The starting design is a 65-residue minibinder aimed at a tRNA (adenine(58)-N(1))-methyltransferase from rosids, possibly just one domain of the enzyme. All structures and binding effects here are computed, not measured, and may be mistaken.

Target sequence: MYLEDVPGCLVLESGTGSGSLTTSLARAVAPTGHVHTFDFHEQRAGSARDDFERTGLSSLISVRVRDIQGGGFPNEFAGLADAVFLDLPQPWLAIPSAEKMLK

Starting binder: MRKLGRKRIIFVFPEPPTEEELKKFKEGLEKVKAKRSKDIEIVIIYPPDPETLEKIIKIVFEILQ

The two are predicted to dock like this:
């Protein structure tokens, strides 16, 4: 009855924010998947990373500082993502990059 | 059962998107489709609370299987 029946996935998320969505994504892909989340705001990303370490989620979540809305996702993920989640002020600007990241 | 070839971008909003926001999504999708041969599926969710969000996320990943 554990969430381990959910398939392992590589998930990209932009707009880490409080980490609430990130946490839900990590639980959905555990134990085999991974979430790469990005926030433009350096201090917010740092706080979220600390929170994930405190709650035992750091093995499932990588937090990076990056302006996805303006510059897109890192090309290292091109063609690798199973899903892309966008929680941004103008998320349509990230559609071209998100499309390139999906399998 | 699998779903072939569809690419999904999930947008999370605190409230239902406005008409202007929907217009922006349409323009962005058309621009990408004009340059690509593959279909793109846009999924928009606006869960009212974190508990509902978690349930929706679980369903989303079951469908991706």
């Amino acid at each position: 009855m554990y969430l381990e029946d959910v398939p392992g996935c590589l998930v990209l998320e932009s707009g880490t924010g409080s980490g609430s969505l990130t946490t839900s994504l990590a639980r959905a892909v555990a134990p085999t998947g991974h979430v790469h989340t990005f926030d433009f705001h350096e201090q917010r990303a740092g706080s979220a990373r600390d929170d994930f370490e405190r709650t035992g989620l750091s093995s499932l979540i990588s937090v990076r500082v990056r302006d996805i809305q303006g510059g897109g996702f890192p090309n290292e993920f091109a063609g690798l993502a199973d899903a892309v989640f966008l929680d941004l002020p103008q998320p349509w600007l990230a559609i071209p990059s998100a499309e390139k990241m999906l399998k | 059962m699998r779903k072939l070839g569809r690419k999904r971008i999930i947008f999370v909003f605190p409230e239902p998107p406005t008409e202007e926001e929907l217009k922006k999504f349409k323009e962005g999708l058309e621009k990408v489709k004009a340059k690509r041969s593959k279909d793109i599926e846009i999924v928009i969710i606006y869960p009212p609370d974190p508990e509902t969000l978690e349930k929706i996320i679980k369903i989303v990943f079951e469908i991706l299987q």

The binder's first strand pairs with a target strand through backbone hydrogen bonds from I10 and V12 to target V84 and L86. On one side, the binder's first helix lies against target P91, W92 and I95. On the other, its second helix sets L53, I57 and F61 against the target helix bearing L21, L25 and A28. Binder R36 forms a salt bridge with target E99.

Each round changes the binder and compares the result with the reference, the best design so far.

Q: Does F25E damage binding to the target?

A: It does; predicted binding suffers. Binder F25, in the first helix, rests on target P91 and W92, while the glutamate variant cannot be placed reliably. A charge is probably unwelcome beside these nonpolar rings.

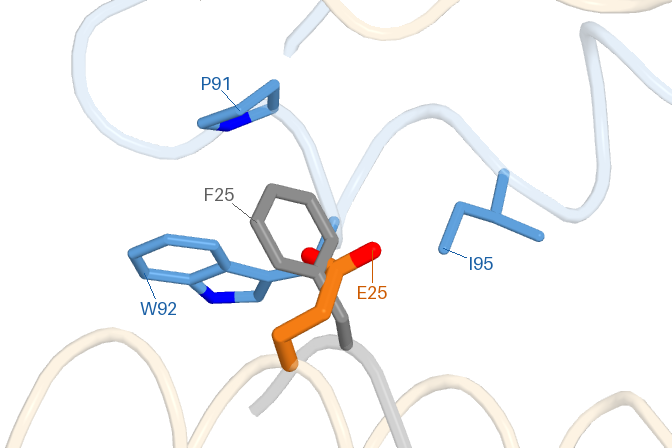
F25E laid onto the earlier design's pose near target P91, W92 and I95, with the old side chain gray, the new one orange and target residues blue. These views use one predicted model apiece and draw its polar contacts as dashes; the text goes by what most predictions agree on, which may be fewer bonds.

Q: What happens to binding in the K23R variant?

A: It likely stays put. Neither lysine nor arginine at this first-helix position keeps in contact with the target, and the charge is the same.

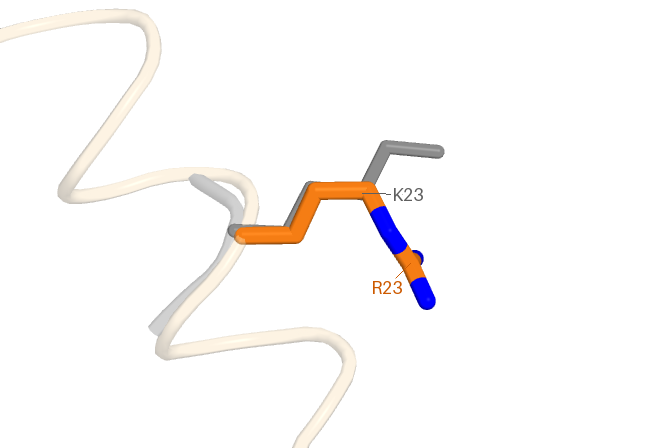
K23R, with no target residue near enough to draw.

Q: Does G28A compromise recognition of the target?

A: No, predicted recognition is about the same. The first-helix glycine only grazes target I95, whereas alanine's methyl group meets both W92 and I95. The extra contact brings no clear benefit, so the reference keeps glycine.

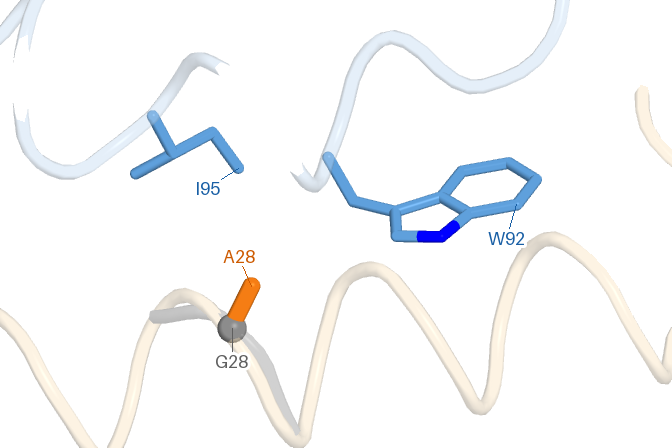
G28A beside target W92 and I95.

Q: What would you expect from V12T/E21M/G28E?

A: Expect weaker binding, likely. In the reference, binder V12 pairs with target L86 and touches D87, E21 lies against W92, and G28 skims I95. The variant has no dependable pose. Glutamate near the nonpolar I95 is a suspect, but the three changes cannot be separated.

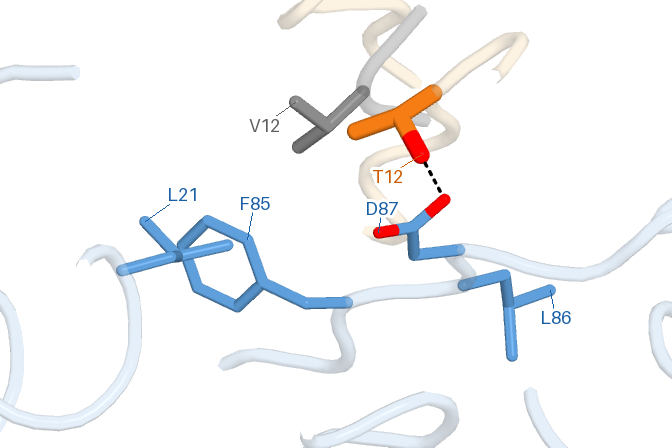
V12T with target L21, F85, L86 and D87.

Q: Is V12I/E54I/K58Y damaging to binding?

A: It is; computed binding suffers. The strand's V12 grows larger, while the second helix loses E54, which brushes target S24 and R27, and K58, which has no lasting contact. With no trustworthy pose for the variant, the cause stays open.

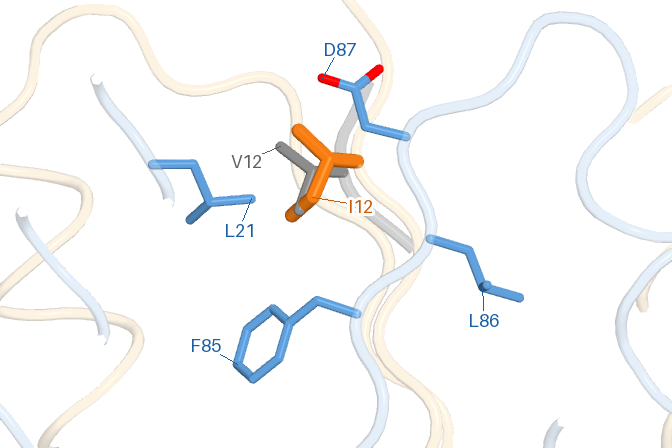
V12I with target L21, F85, L86 and D87.

Q: How does binding respond in the I10L/L29F/R36Q variant?

A: It likely goes down, and the pose becomes uncertain. Binder I10 sits in the paired strand against target F85, L29 grazes I95, and R36 bridges to E99. Leucine favors strands less than isoleucine, phenylalanine adds bulk, and glutamine cannot form a salt bridge; any of these could matter.

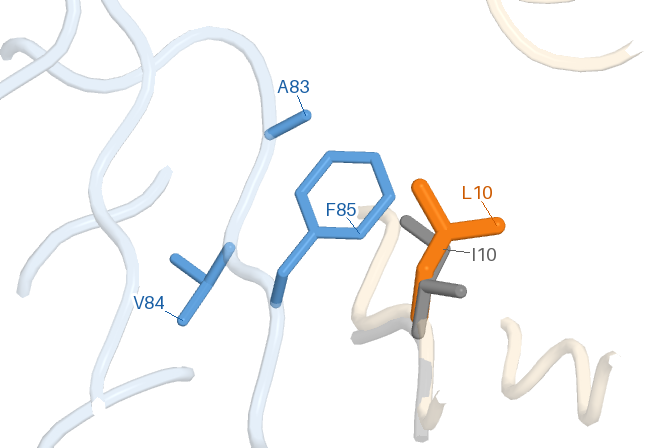
I10L with target A83, V84 and F85.

Q: Does F25V compromise recognition?

A: No, predicted recognition improves greatly, and this becomes the reference. Phenylalanine lies against target P91 and W92, whereas valine only lightly touches W92 and I95, so the contacts alone do not explain the gain. Given the glutamate result, the site may prefer a small nonpolar group that lets the helix settle.

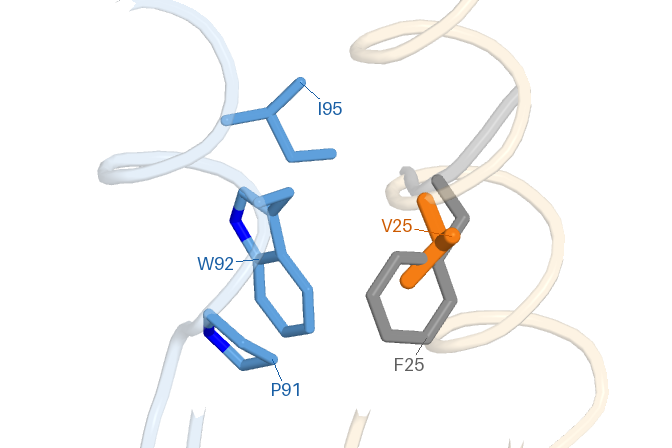
F25V near target P91, W92 and I95.

Q: What would you expect if K7R were applied?

A: Expect roughly unchanged binding. In the loop before the binder's strand, both long, positive side chains lie against target L102 and K103. The reference keeps lysine.

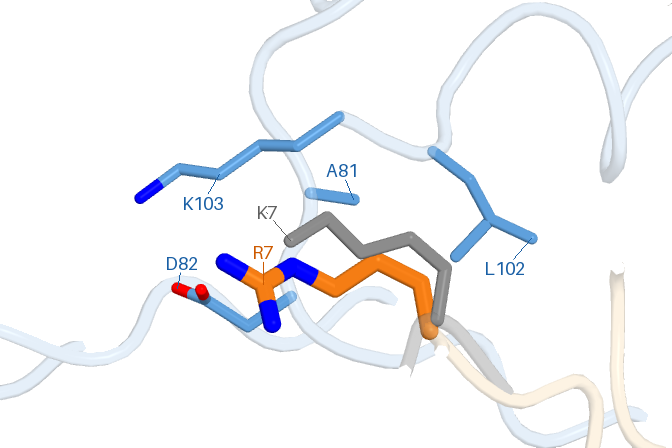
K7R with target A81, D82, L102 and K103.

Q: Would K7R/R8L/E54D damage binding?

A: It wouldn't; predicted binding improves, and all three changes enter the reference. Binder R7 still touches target L102, and now hydrogen-bonds to the backbone of E99 and K103 and forms a salt bridge with E99. L8 retains the backbone bond that R8 makes to target V84. Binder position 54 trades a salt bridge with target R27 for a hydrogen bond to S24, and binder I40 leaves L102. Since K7R alone is neutral, the gain presumably needs at least one of the other changes.

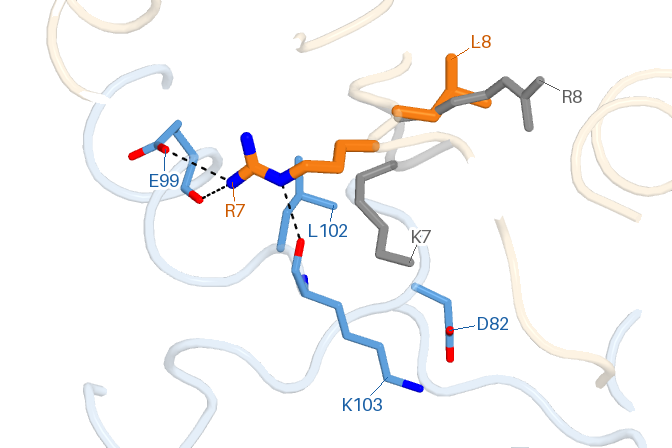
K7R and R8L with target D82, E99, L102 and K103.

Q: What happens to binding with L4R/F13M/I57M?

A: It likely goes down. Binder position 4 stays clear of the target either way, but M13 loses phenylalanine's contact with target P91. I57 touches target L21, S24, L25 and F85, whereas M57 reaches only L25, and binder D54 loses its bond to S24. New contacts around target W92 and I95 apparently fail to compensate.

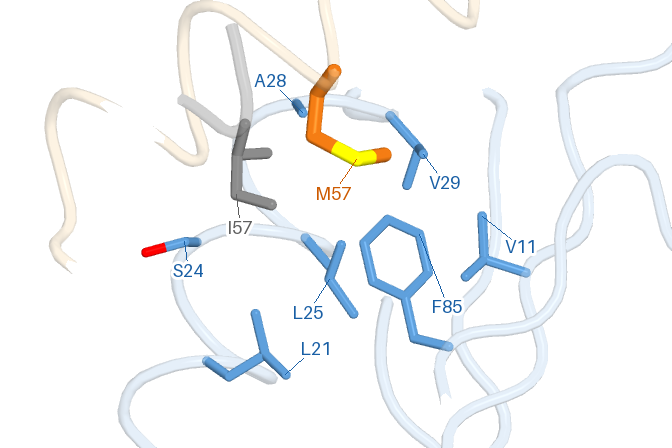
I57M with target V11, L21, S24, L25, A28, V29 and F85.

Q: Is recognition compromised by R6Y?

A: No, modelled recognition holds about level. This loop arginine just brushes target D82, and tyrosine finds no stable partner. Nearby, binder L8 gains contacts with target D82 and A83 while R7 shifts from E99 toward K103, perhaps an even trade. The reference stands.

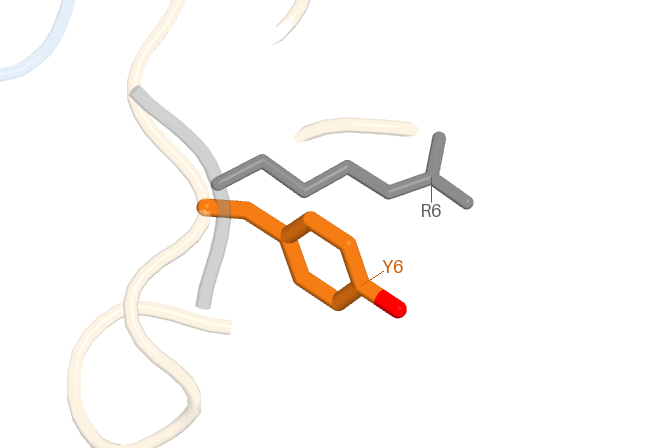
R6Y, with no target residue within drawing range.

Q: What would you expect from F13H/L53F/I57L?

A: Expect much weaker binding, likely. The more polar H13 loses contact with target P91. On the binder's second helix, the bulkier F53 touches target S24 as well as L21, while L57 keeps S24, L25 and F85 but loses L21. As in the methionine round, positions 13 and 57 change together, so neither can be blamed alone.

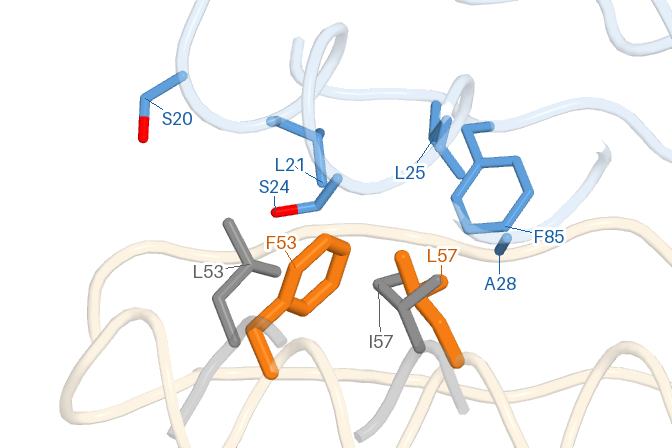
I57L and L53F with target S20, L21, S24, L25, A28 and F85.

Q: Does I10K damage binding?

A: It does; predicted binding suffers severely, and no reliable pose emerges. Binder I10 bonds through its backbone to target V84 and L86 and rests its side chain on F85. Lysine probably forces a charge into this nonpolar seam.

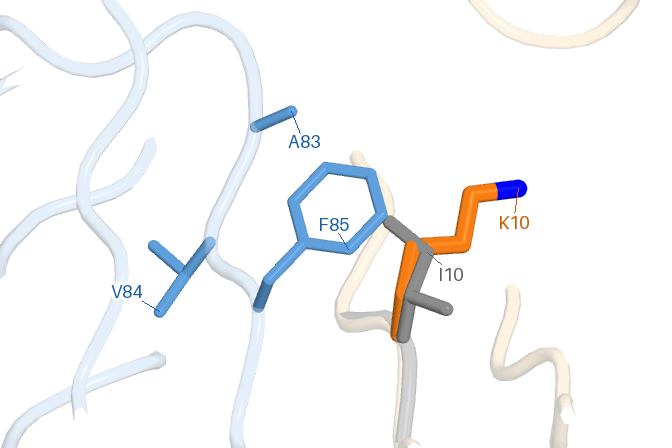
I10K with target A83, V84 and F85.

Q: What happens to binding in the I10V variant?

A: It likely goes up, making this the reference. Valine keeps the same backbone bonds and the contact with target F85. Binder L8 gains target D82 and A83, R7 moves from E99 toward K103, and I9 leaves A98. Similar shifts accompany the neutral R6Y, so they hardly explain the gain. Valine may simply fit better, being smaller but still nonpolar and strand-friendly.

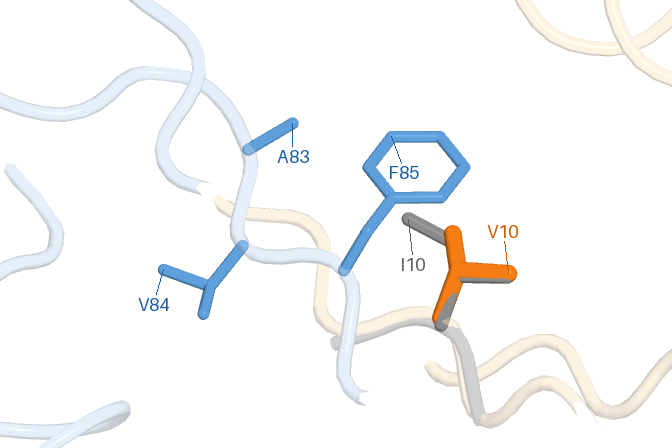
I10V with target A83, V84 and F85.

Q: Does F11V/I57V/F61M compromise recognition?

A: Yes, predicted recognition is compromised. Binder position 11 keeps target P91 but loses L86 and I95. Binder V57 loses target L21 and F85, and M61 loses target V11 and V29. Together, the smaller side chains seem to underfill the nonpolar surfaces on both sides of the strand.

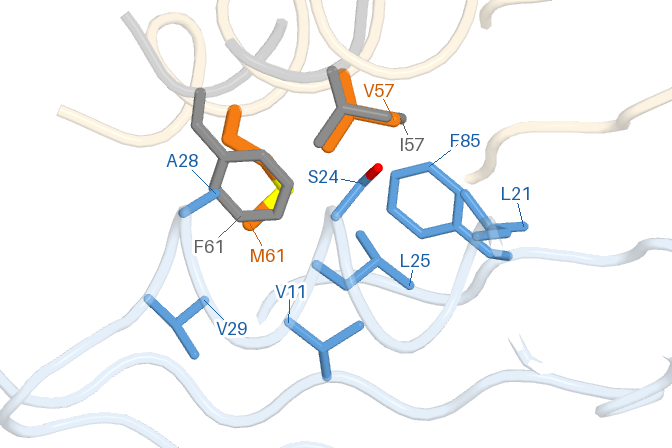
F61M and I57V with target V11, L21, S24, L25, A28, V29 and F85.

Q: What would you expect if R7H were applied?

A: Expect weaker binding, likely. Histidine keeps arginine's contacts with target K103, but the backbone bond to D82 disappears, as does binder R36's bond to the E99 backbone. Since lysine and arginine perform alike, this loop may favor a long, positive side chain.

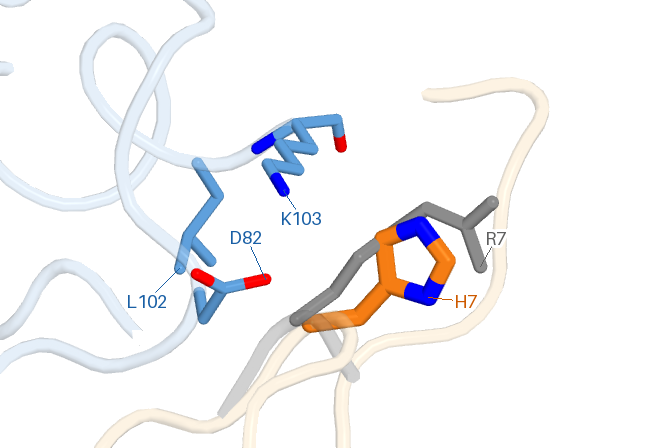
R7H with target D82, L102 and K103.

Q: Is L8F damaging to binding?

A: It is; computed binding suffers. At the start of the binder's strand, phenylalanine keeps leucine's backbone bonds to target D82 and V84 and its contact with A83, and binder L64 even gains target C9. These contacts do not account for the drop.

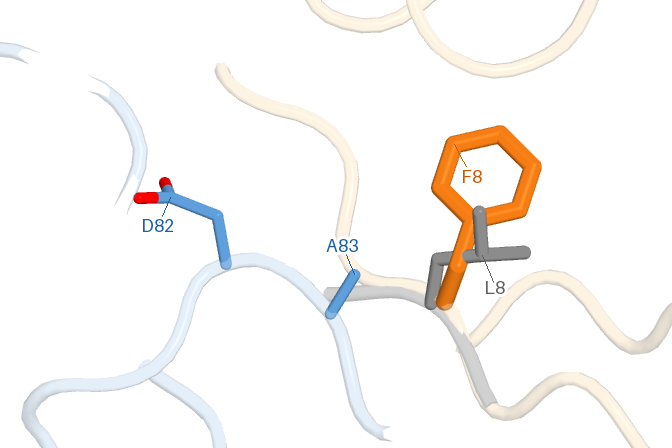
L8F with target D82 and A83.

The best design overall carries K7R/R8L/I10V/F25V/E54D. It has a confidently modelled interface and is predicted to bind far better than the starting design.

Final binder: MRKLGRRLIVFVFPEPPTEEELKKVKEGLEKVKAKRSKDIEIVIIYPPDPETLDKIIKIVFEILQ

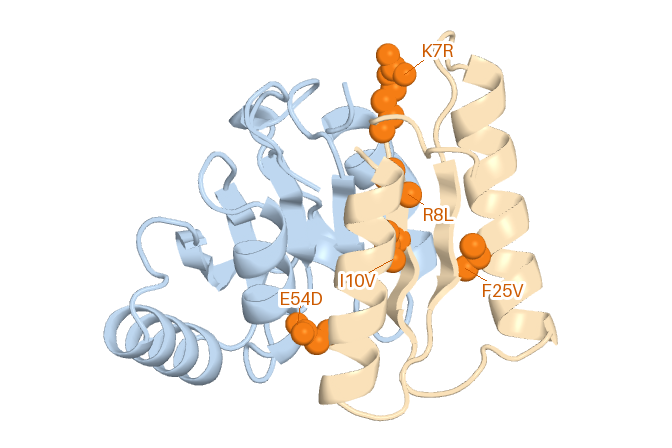
The final complex, with the target pale blue, the binder pale orange and side chains that differ from the start as orange spheres.

For this target, the predictions favor a binder strand whose positions 8, 10 and 12 pair with the target backbone at D82, V84 and L86. Position 10 does best with a small, branched, nonpolar valine against target F85, and position 8 with leucine rather than phenylalanine. Binder position 25, near target W92 and I95, also prefers valine.

Larger nonpolar groups flank the strand: binder F11 and F13 at target P91, and binder L53, I57 and F61 across target L21, L25 and F85. The predictions favor keeping these, though they are only ever changed in combination. At the rim, the favored design has a long, positive side chain at position 7 by target K103, R36 bridging to target E99, and D54 bonding to target S24. The models argue against charges at binder positions 10 and 25, histidine at 7, and shrinking the flanking nonpolar groups together.